# Gripping a Charge-Studded Surface on an Archease

How does a small protein hold on to a surface where greasy and charged side chains sit side by side? Covering hydrophobic groups is usually favorable, but stripping water from a nearby charge is costly unless something takes the water's place. That is the problem posed by this site on an Archease domain-containing protein from an unclassified member of the candidate division Zixibacteria.

Every structure and outcome here is computed, not measured.

The target sequence: MPYKYTDIYSTADVGMIVTGRSLNELFADAALGLTEVVVDLEGLDDGRQIDIELEADSLDDLFFIWLSEVVYHKDADSFLVKKVNVNIETVGRIKLKAELYGDTIDPLRHTLKVDVKAVTLYRLKVEQINDHWRGEAVFDL

The starting 93-residue minibinder: MKYFGEMSPEERRKVVEELLSRAEERAKKRGRQAEIIVRQAFHLFFKSDEFYLAPEVAEPLLRLAEDPTLKNLKELEREYLRVRREQRRAARQ

Co-folded model of the target and the binder:
């Protein structure tokens, strides 16, 4: 499993730990992990597309704004992410380009679970561990 | 500006809306990332029926409104979540 959840932070928050063999894989799976807090991924179509470009001074900052973008588009565009193509360049200023494929929120077609109000900075971290990457984030519900 | 202790919840909400709307207009001139940052601040305050504004939140909010950088957003979110936790704890007592 590329991600798992924890509830060690509070009853109003959920933690997520993601692993990946690359940064691209880590960020893609993190977006899906956030989405699966909100909805069962199985029921989503991938017919809508949103493109995102981001820059940051660190991987932690990029991870924060990346996950915050997923929350934003869920709220502003009723967009639920099903599939992610992401490319991250770390030479110089860190840059992310992504194509997000997904669905419009529809309570009649989707199994909605719990909303994510925000991504927090509490324990937010991206780090390389030996031959893989680990990300951690806490979501305010 | 009124003292925060004298503001009703509706008055506090209106102040934050006005500050963030001005920040949004400034962010449009700065570029896409600044606009993303201000939109995150809108979500922090307006996603929930609960609304927290204390001096410790008001100061970083003003800094973000004048300069929408990720550094200023991180400071704002940190203080907002801290105040929220304190307010929830106090309400249970």
């Amino acid at each position: 499993m590329p991600y798992k959840y924890t509830d060690i932070y509070s009853t109003a928050d959920v933690g997520m730990i993601v692993t990946g063999r690359s940064l691209n894989e880590l960020f893609a799976d993190a977006a899906l992990g956030l989405t699966e807090v909100v909805v069962d991924l199985e029921g989503l179509d991938d017919g809508r597309q949103i493109d995102i470009e981001l820059e940051a001074d660190s991987l932690d900052d990029l991870f924060f704004i990346w996950l915050s973008e997923v929350v934003y588009h869920k709220d502003a565009d009723s967009f639920l992410v099903k599939k992610v193509n992401v490319n991250i360049e770390t030479v110089g200023r860190i840059k992310l380009k992504a194509e997000l494929y997904g669905d419009t929120i529809d309570p009649l077609r989707h199994t909605l679970k719990v909303d994510v109000k925000a991504v927090t900075l509490y324990r937010l971290k991206v780090e390389q561990i030996n031959d893989h990457w680990r990300g951690e984030a806490v979501f305010d519900l | 500006m009124k003292y925060f202790g004298e503001m009703s919840p509706e008055e506090r909400r209106k102040v934050v809306e006005e500050l963030l709307s001005r920040a949004e207009e400034r962010a449009k001139k700065r570029g896409r990332q600044a606009e993303i940052i201000v939109r995150q601040a809108f979500h922090l305050f307006f996603k929930s029926d609960e609304f927290y504004l204390a001096p410790e939140v008001a100061e970083p909010l003003l800094r973000l409104a004048e300069d929408p950088t990720l550094k200023n957003l991180k400071e704002l979110e940190r203080e907002y979540l801290r105040v929220r936790r304190e307010q929830r704890r106090a309400a249970r007592q």

The site combines a helical face, including the target's Asp61, Phe64, Ile65, Glu69 and Tyr72, with neighboring strands and the loop residue Leu121. The binder meets it mainly through helices 2 and 4. Each mutant is made from the baseline, the best design so far, which is initially this starting sequence.

## 1. G5A

The binder's Gly5 sits in a loop, with no lasting hold on the target. When G5A is introduced, predicted binding improves, and the mutant becomes the baseline.

Alanine makes no steady contact either, but the pose shifts. Binder Ile36 reaches the target's Tyr72, His43 meets its Lys117, and Lys47 pairs with its Asp140. Any benefit seems indirect, perhaps through a stiffer loop.

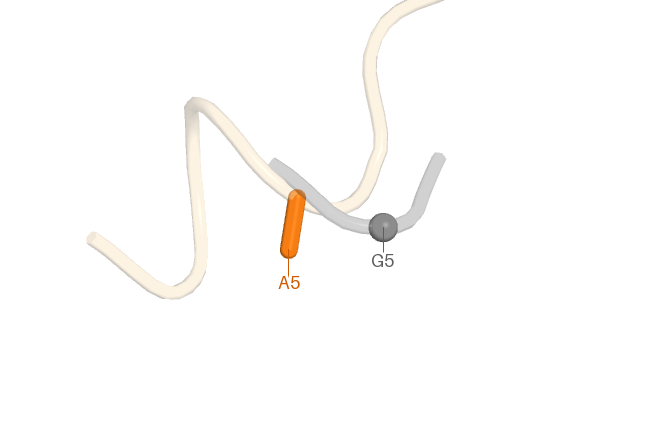
G5A, with the old binder overlaid on the new pose, the old residue gray and the new orange; target residues, blue in close-ups, are too distant to appear. In every panel, a dashed line is a polar contact in that particular model; the text counts only contacts that most of the models share.

## 2. L73Y/L81E

In binder helix 4, Leu73 rests against the target's Phe64, while Leu81 has no steady partner in this baseline. The double mutant is predicted to outperform the baseline by a wide margin and replaces it.

Tyr73 spans the target's Phe64 and Leu121, whereas Glu81 stays unengaged. The pose shifts again: binder Gln40 gains a hydrogen bond to the backbone of target Val119, and Lys47 loosens against target Asp140. A ring covering both hydrophobic residues is an appealing explanation, though the two mutations cannot be separated.

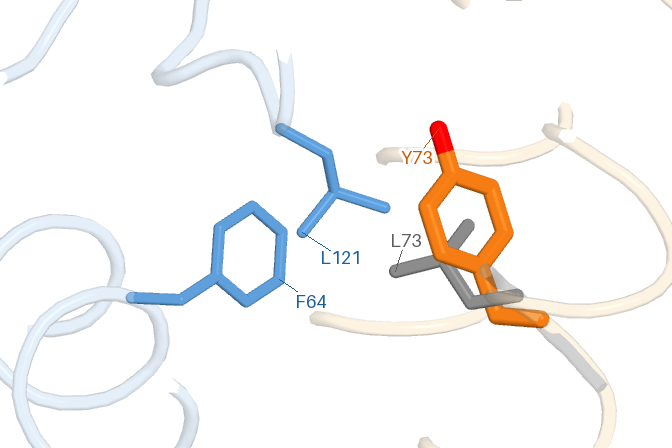
L73Y with the target's Phe64 and Leu121.

## 3. I36V/K47Y

Ile36, in binder helix 2, lies against the target's Ser68, Glu69 and Tyr72, and loop residue Lys47 only grazes its Asp140. With I36V/K47Y, predicted affinity falls, so the baseline stays.

Val36 keeps the same neighbors, and Tyr47 leans on target Lys117. A smaller side chain at 36 or the lost charge at 47 could be responsible.

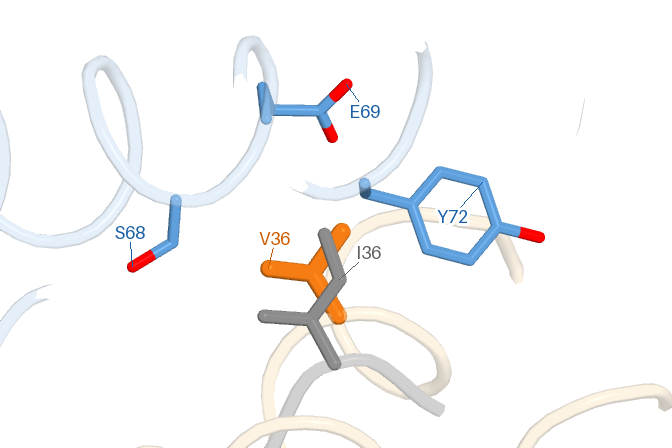
I36V with the target's Ser68, Glu69 and Tyr72.

## 4. Q33I/I37Y

In binder helix 2, Gln33 contacts the target's Leu54 and Ile65, and Ile37 brushes that same Ile65. Introducing Q33I/I37Y greatly weakens predicted binding.

The mutant cannot be placed on the target with confidence, so there are no new contacts to interpret. Lost polarity and added bulk are both possible causes.

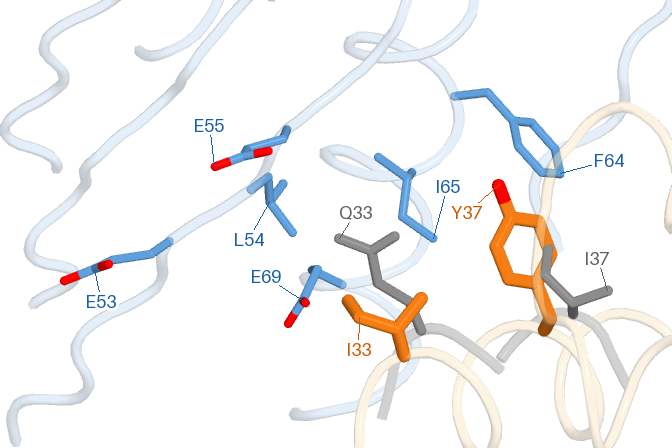
Q33I/I37Y with target residues including Leu54, Glu55 and Ile65.

## 5. F45L/R84K

Neither Phe45 in binder helix 2 nor Arg84 in helix 4 consistently touches the target in this baseline. The mutant is predicted to outperform the baseline, and both mutations are carried forward.

The new side chains also stay clear of the target, but binder Glu35 now lies against target Tyr72 and hydrogen-bonds to it. A subtle adjustment of helix 2 may be involved, though neither mutation can be singled out.

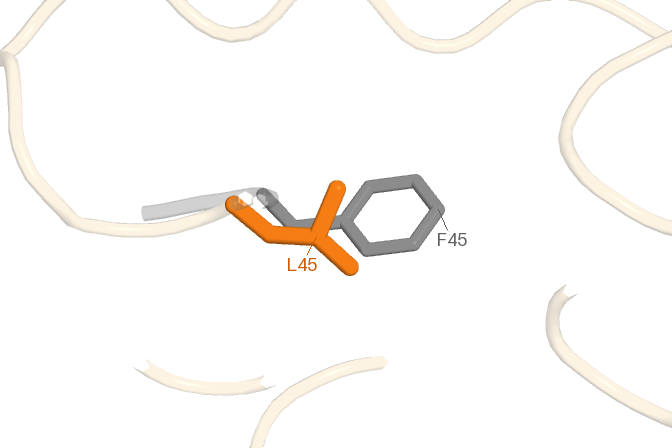
F45L, with no target residue near enough to draw.

## 6. I36V

This time binder Ile36, which contacts the target's Ser68, Glu69 and Tyr72, changes alone. Predicted affinity drops relative to the baseline.

Val36 retains Ser68 and Tyr72 but loses Glu69, and a new hydrogen bond from binder Arg32 to target His73 does not make up the difference. Isoleucine's extra carbon probably helps fill the space against the target helix.

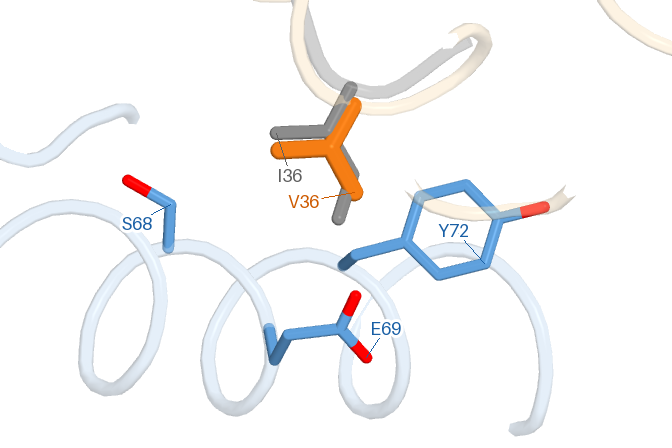
I36V beside the target's Ser68, Glu69 and Tyr72.

## 7. Q33L

Binder Gln33 now lightly brushes the target's Glu53, Leu54, Glu55, Ile65 and Glu69. When leucine takes its place, modelled binding is much weaker.

Leu33 settles against target Ile65, while binder Glu35 and Ile36 lose their hold on target Tyr72. Glutamine's polar amide may suit this acidic neighborhood better than a hydrocarbon, which would also fit the result with isoleucine in mutant 4.

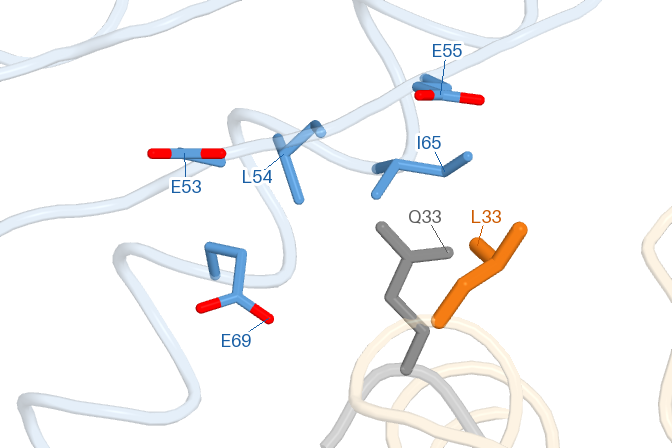
Q33L with the target's Glu53, Leu54, Glu55, Ile65 and Glu69.

## 8. R32L

Arg32, in binder helix 2, lies along the target's Glu69 and Tyr72 and forms a salt bridge with the glutamate. R32L is predicted to perform about like the baseline and is not adopted.

Leu32 touches both residues without the charge. The salt bridge appears dispensable, perhaps because exposed ion pairs gain little over contact with water.

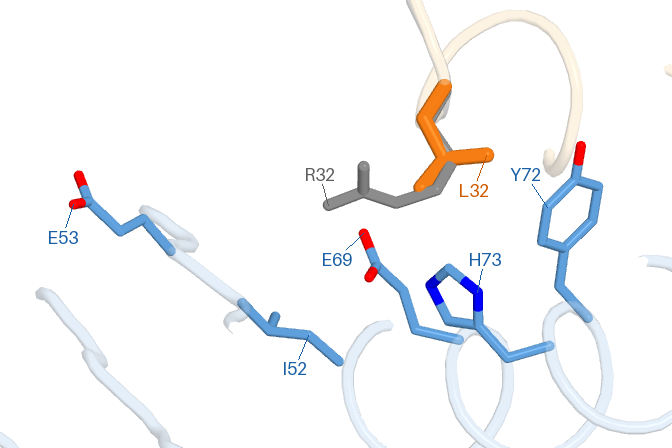
R32L with target residues including Glu69, Tyr72 and His73.

## 9. I36V/D49R

Binder Ile36 sits against the target's Ser68, Glu69 and Tyr72, while loop residue Asp49 has no regular partner there. Together, these mutations lower predicted affinity sharply.

Val36 again loses Glu69, and Arg49 finds no steady contact. The drop exceeds that for I36V alone, suggesting that the charge reversal adds a cost the contacts do not explain.

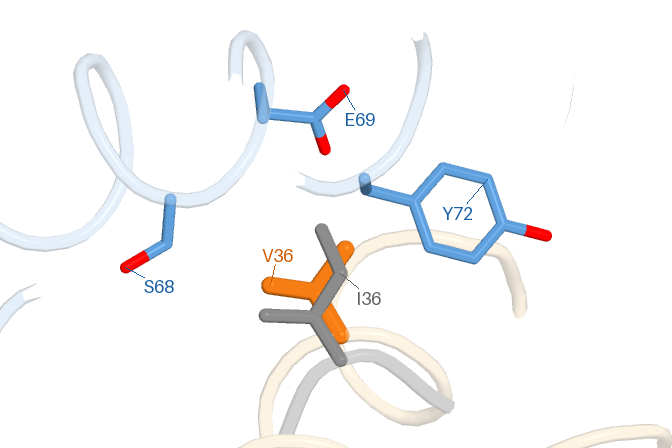
I36V from the double mutant, with the target's Ser68, Glu69 and Tyr72.

## 10. Y73A/K74H

Binder Tyr73 covers the target's Phe64 and Leu121, and neighboring Lys74 forms a salt bridge with its Asp61. When both change, predicted binding weakens greatly.

Ala73 scarcely reaches Leu121, while His74 touches it and hydrogen-bonds to Asp61. Despite some new contacts elsewhere, binder Glu35 lets go of target Tyr72, and Gln40 loses its bond to target Val119. The missing ring and the missing salt bridge may both contribute.

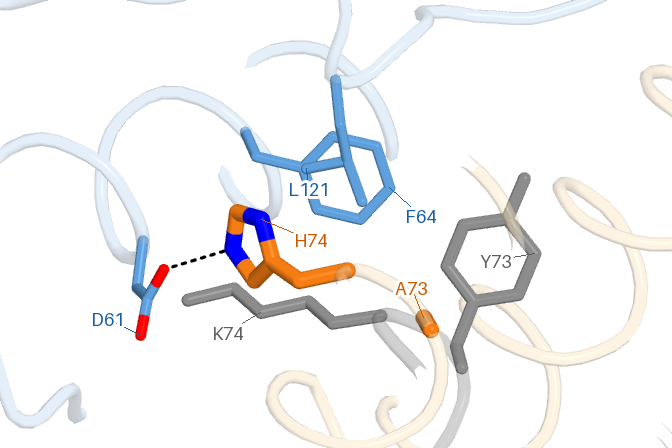
Y73A/K74H with the target's Asp61, Phe64 and Leu121.

## 11. Y73V

Here binder Tyr73, the partner of the target's Phe64 and Leu121, is replaced alone. In the prediction, the mutant falls far short of the baseline.

Val73 loses Phe64 and only skims Leu121, and binder Glu35 and Arg39 no longer rest on target Tyr72. Hydrophobicity alone seems insufficient: like alanine, valine probably lacks the reach to span this patch.

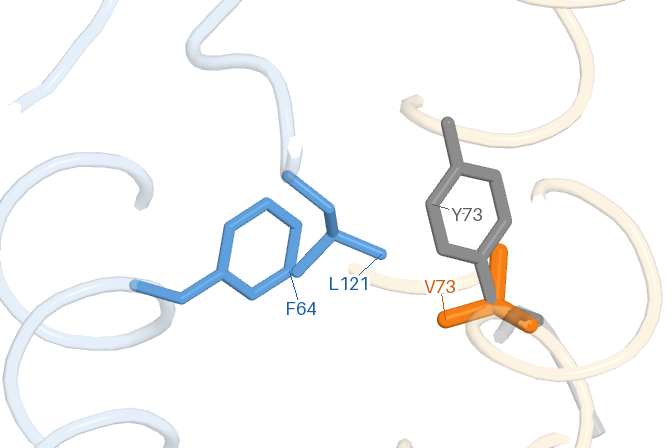
Y73V with the target's Phe64 and Leu121.

## 12. Q33L/D49R

Binder Gln33 skirts the target's Ile65, Glu69 and the strand from Glu53 to Glu55, while Asp49 is unengaged. Computed affinity for the pair is far below the baseline.

Leu33 again meets target Ile65, and Arg49 stays free. Binder Ile36, Leu70 and Tyr73 lose the target's Tyr72, Ile65 and Phe64, respectively. Q33L is already very costly alone, so this says little about D49R.

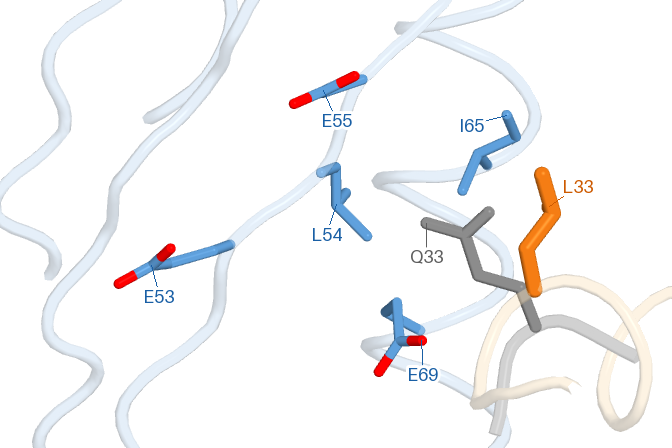
Q33L from the double mutant, with target residues including Glu55, Ile65 and Glu69.

## 13. I36L/R39K

Binder Ile36 touches the target's Ser68, Glu69 and Tyr72, and Arg39, one turn along, also lies on Tyr72. Introducing I36L/R39K weakens predicted binding.

Leu36 keeps only Glu69, Lys39 hardly meets Tyr72, and binder Glu35 loses the ring too. These conservative swaps retain hydrophobicity and charge, so shape is the likely issue, whether isoleucine's branching, arginine's flat tip or both.

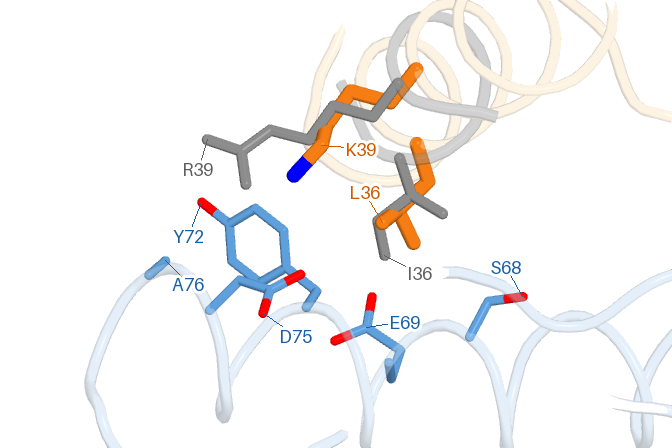
I36L/R39K with target residues including Ser68, Glu69 and Tyr72.

## 14. H43N/D49R

His43, in binder helix 2, nestles against the target's Lys117, Ala118 and Asp140 and hydrogen-bonds to the aspartate; Asp49 has no fixed partner. The mutant is predicted to underperform the baseline severely.

Asn43 keeps Ala118 and bonds to the Lys117 backbone but gives up Asp140, while Arg49 remains unattached. Other contacts reshuffle, with binder Glu35 leaving target Tyr72. Losing the histidine may matter, but D49R is also a suspect.

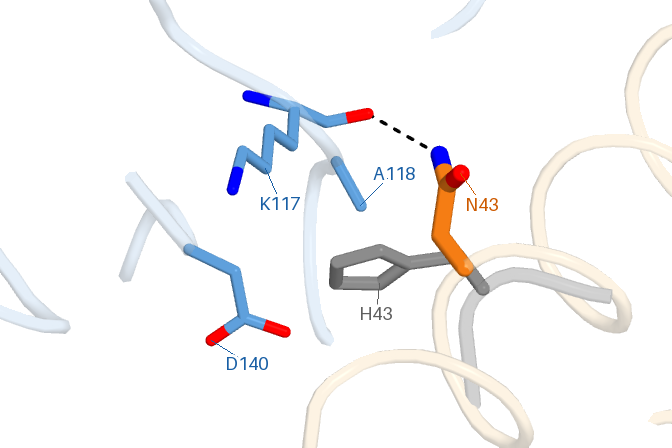
H43N with the target's Lys117, Ala118 and Asp140.

## 15. Y80K

Tyr80, in binder helix 4, makes no persistent contact with the target. With Y80K, predicted affinity decreases.

Lys80 makes none either. Binder Lys47 moves against target Asp140 and Glu35 eases off target Tyr72, but these changes offer no clear explanation.

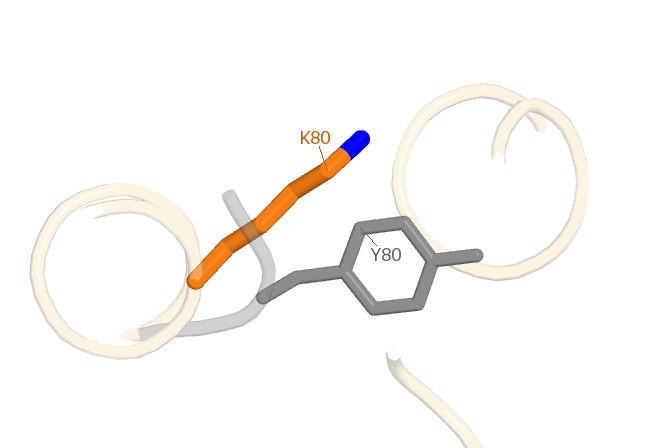
Y80K, with no target residue close enough to show.

## 16. R32L/Q33L

Binder Arg32 pairs with the target's Glu69 and touches its Tyr72, while Gln33 brushes target Ile65 and the nearby glutamates. When both become leucine, modelled binding is far weaker.

Leu32 keeps its neighbors without the salt bridge, Leu33 meets Ile65, and binder Glu35 slips off Tyr72. The single mutants point to Q33L as the main cause.

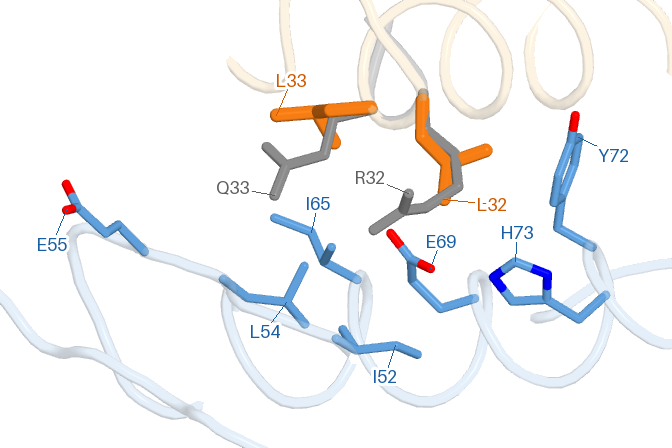
R32L/Q33L with target residues including Glu55, Ile65, Glu69 and Tyr72.

## 17. L70A/K74R

In binder helix 4, Leu70 fits against the target's Asp61, Phe64 and Ile65, and Lys74 pairs with Asp61. This mutant is predicted to do much worse than the baseline.

No reliable binding pose emerges. Since arginine preserves the charge, losing leucine's bulk is a plausible cause, but neither mutation is tested alone.

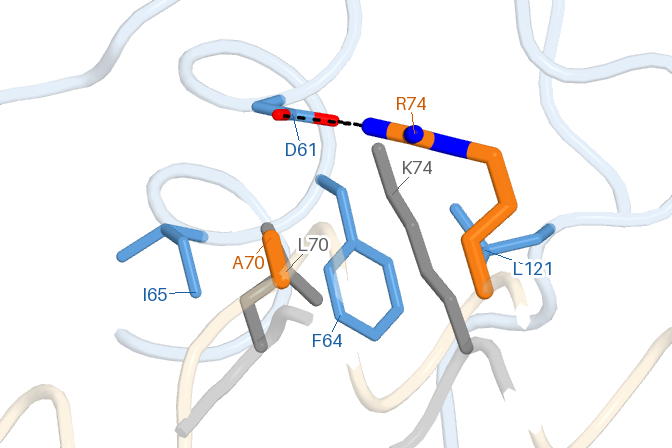
L70A/K74R with the target's Asp61, Phe64, Ile65 and Leu121.

## 18. Q40N

Gln40, in binder helix 2, touches the target's Phe64 and hydrogen-bonds to the backbone of its Val119. Shortening it to asparagine lowers predicted affinity.

Asn40 only grazes the target's Phe64, Ser68, Ala118 and Val119, and the hydrogen bond disappears. The amide is the same, but it probably sits one methylene short of its partner.

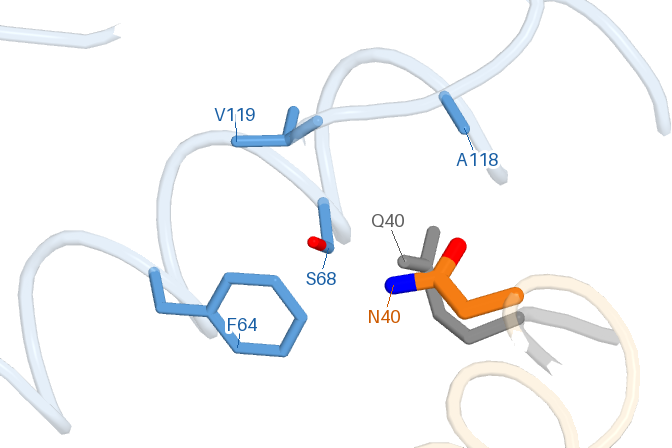
Q40N with the target's Phe64, Ser68, Ala118 and Val119.

## 19. E50K

Glu50 lies in a binder loop without a steady target partner. Introducing E50K leaves predicted binding essentially unchanged, and the baseline stands.

Lys50 is likewise unengaged, which may be why the charge reversal is tolerated.

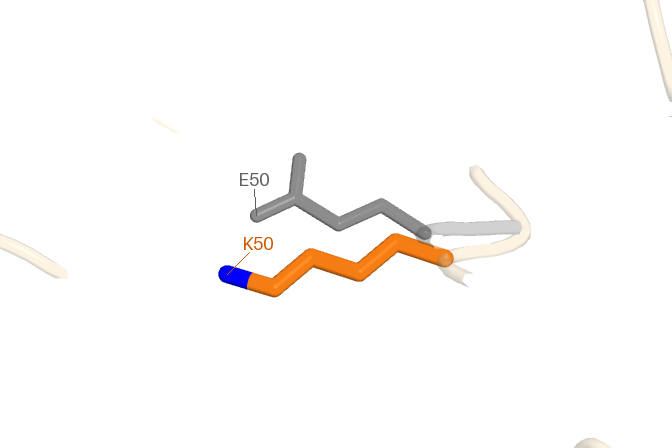
E50K, with no target residue within drawing range.

## What this target wants

The best design is mutant 5, which carries G5A/F45L/L73Y/L81E/R84K. Its modelled interface is confident, and it is predicted to bind far better than the start.

Its sequence: MKYFAEMSPEERRKVVEELLSRAEERAKKRGRQAEIIVRQAFHLLFKSDEFYLAPEVAEPLLRLAEDPTLKNYKELEREYERVKREQRRAARQ

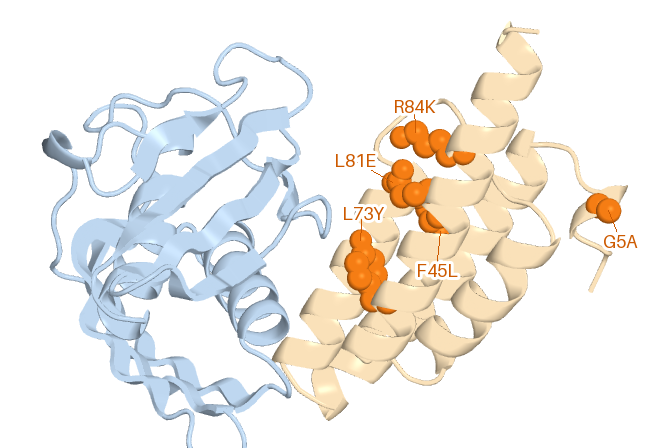
The final complex, with the target pale blue, the binder pale orange and side chains that differ from the start as orange spheres.

On binder helix 4, the predictions favor a large aromatic side chain at 73, spanning the target's Phe64 and Leu121. Leu70 against target Phe64 and Ile65, and Lys74 beside target Asp61, also look worth keeping, although they were changed only in pairs.

On helix 2, they favor isoleucine at 36 against the target helix, a glutamine at 40 long enough to reach the target's Val119 backbone, and polar glutamine at 33 near the target's glutamates. Binder Glu35 and Arg39 complete the hold on target Tyr72, while His43 and Lys47 engage target Asp140, though their individual worth is untested. Binder positions 32 and 50 each tolerate the substitution tried.

The predictions disfavor shortening binder residues 36, 40 or 73, making 33 hydrophobic, placing lysine at 80 and, less certainly, placing arginine at 49. Overall, they favor side chains with enough reach to cover the target's hydrophobic patch while a polar group stays beside its acidic strand.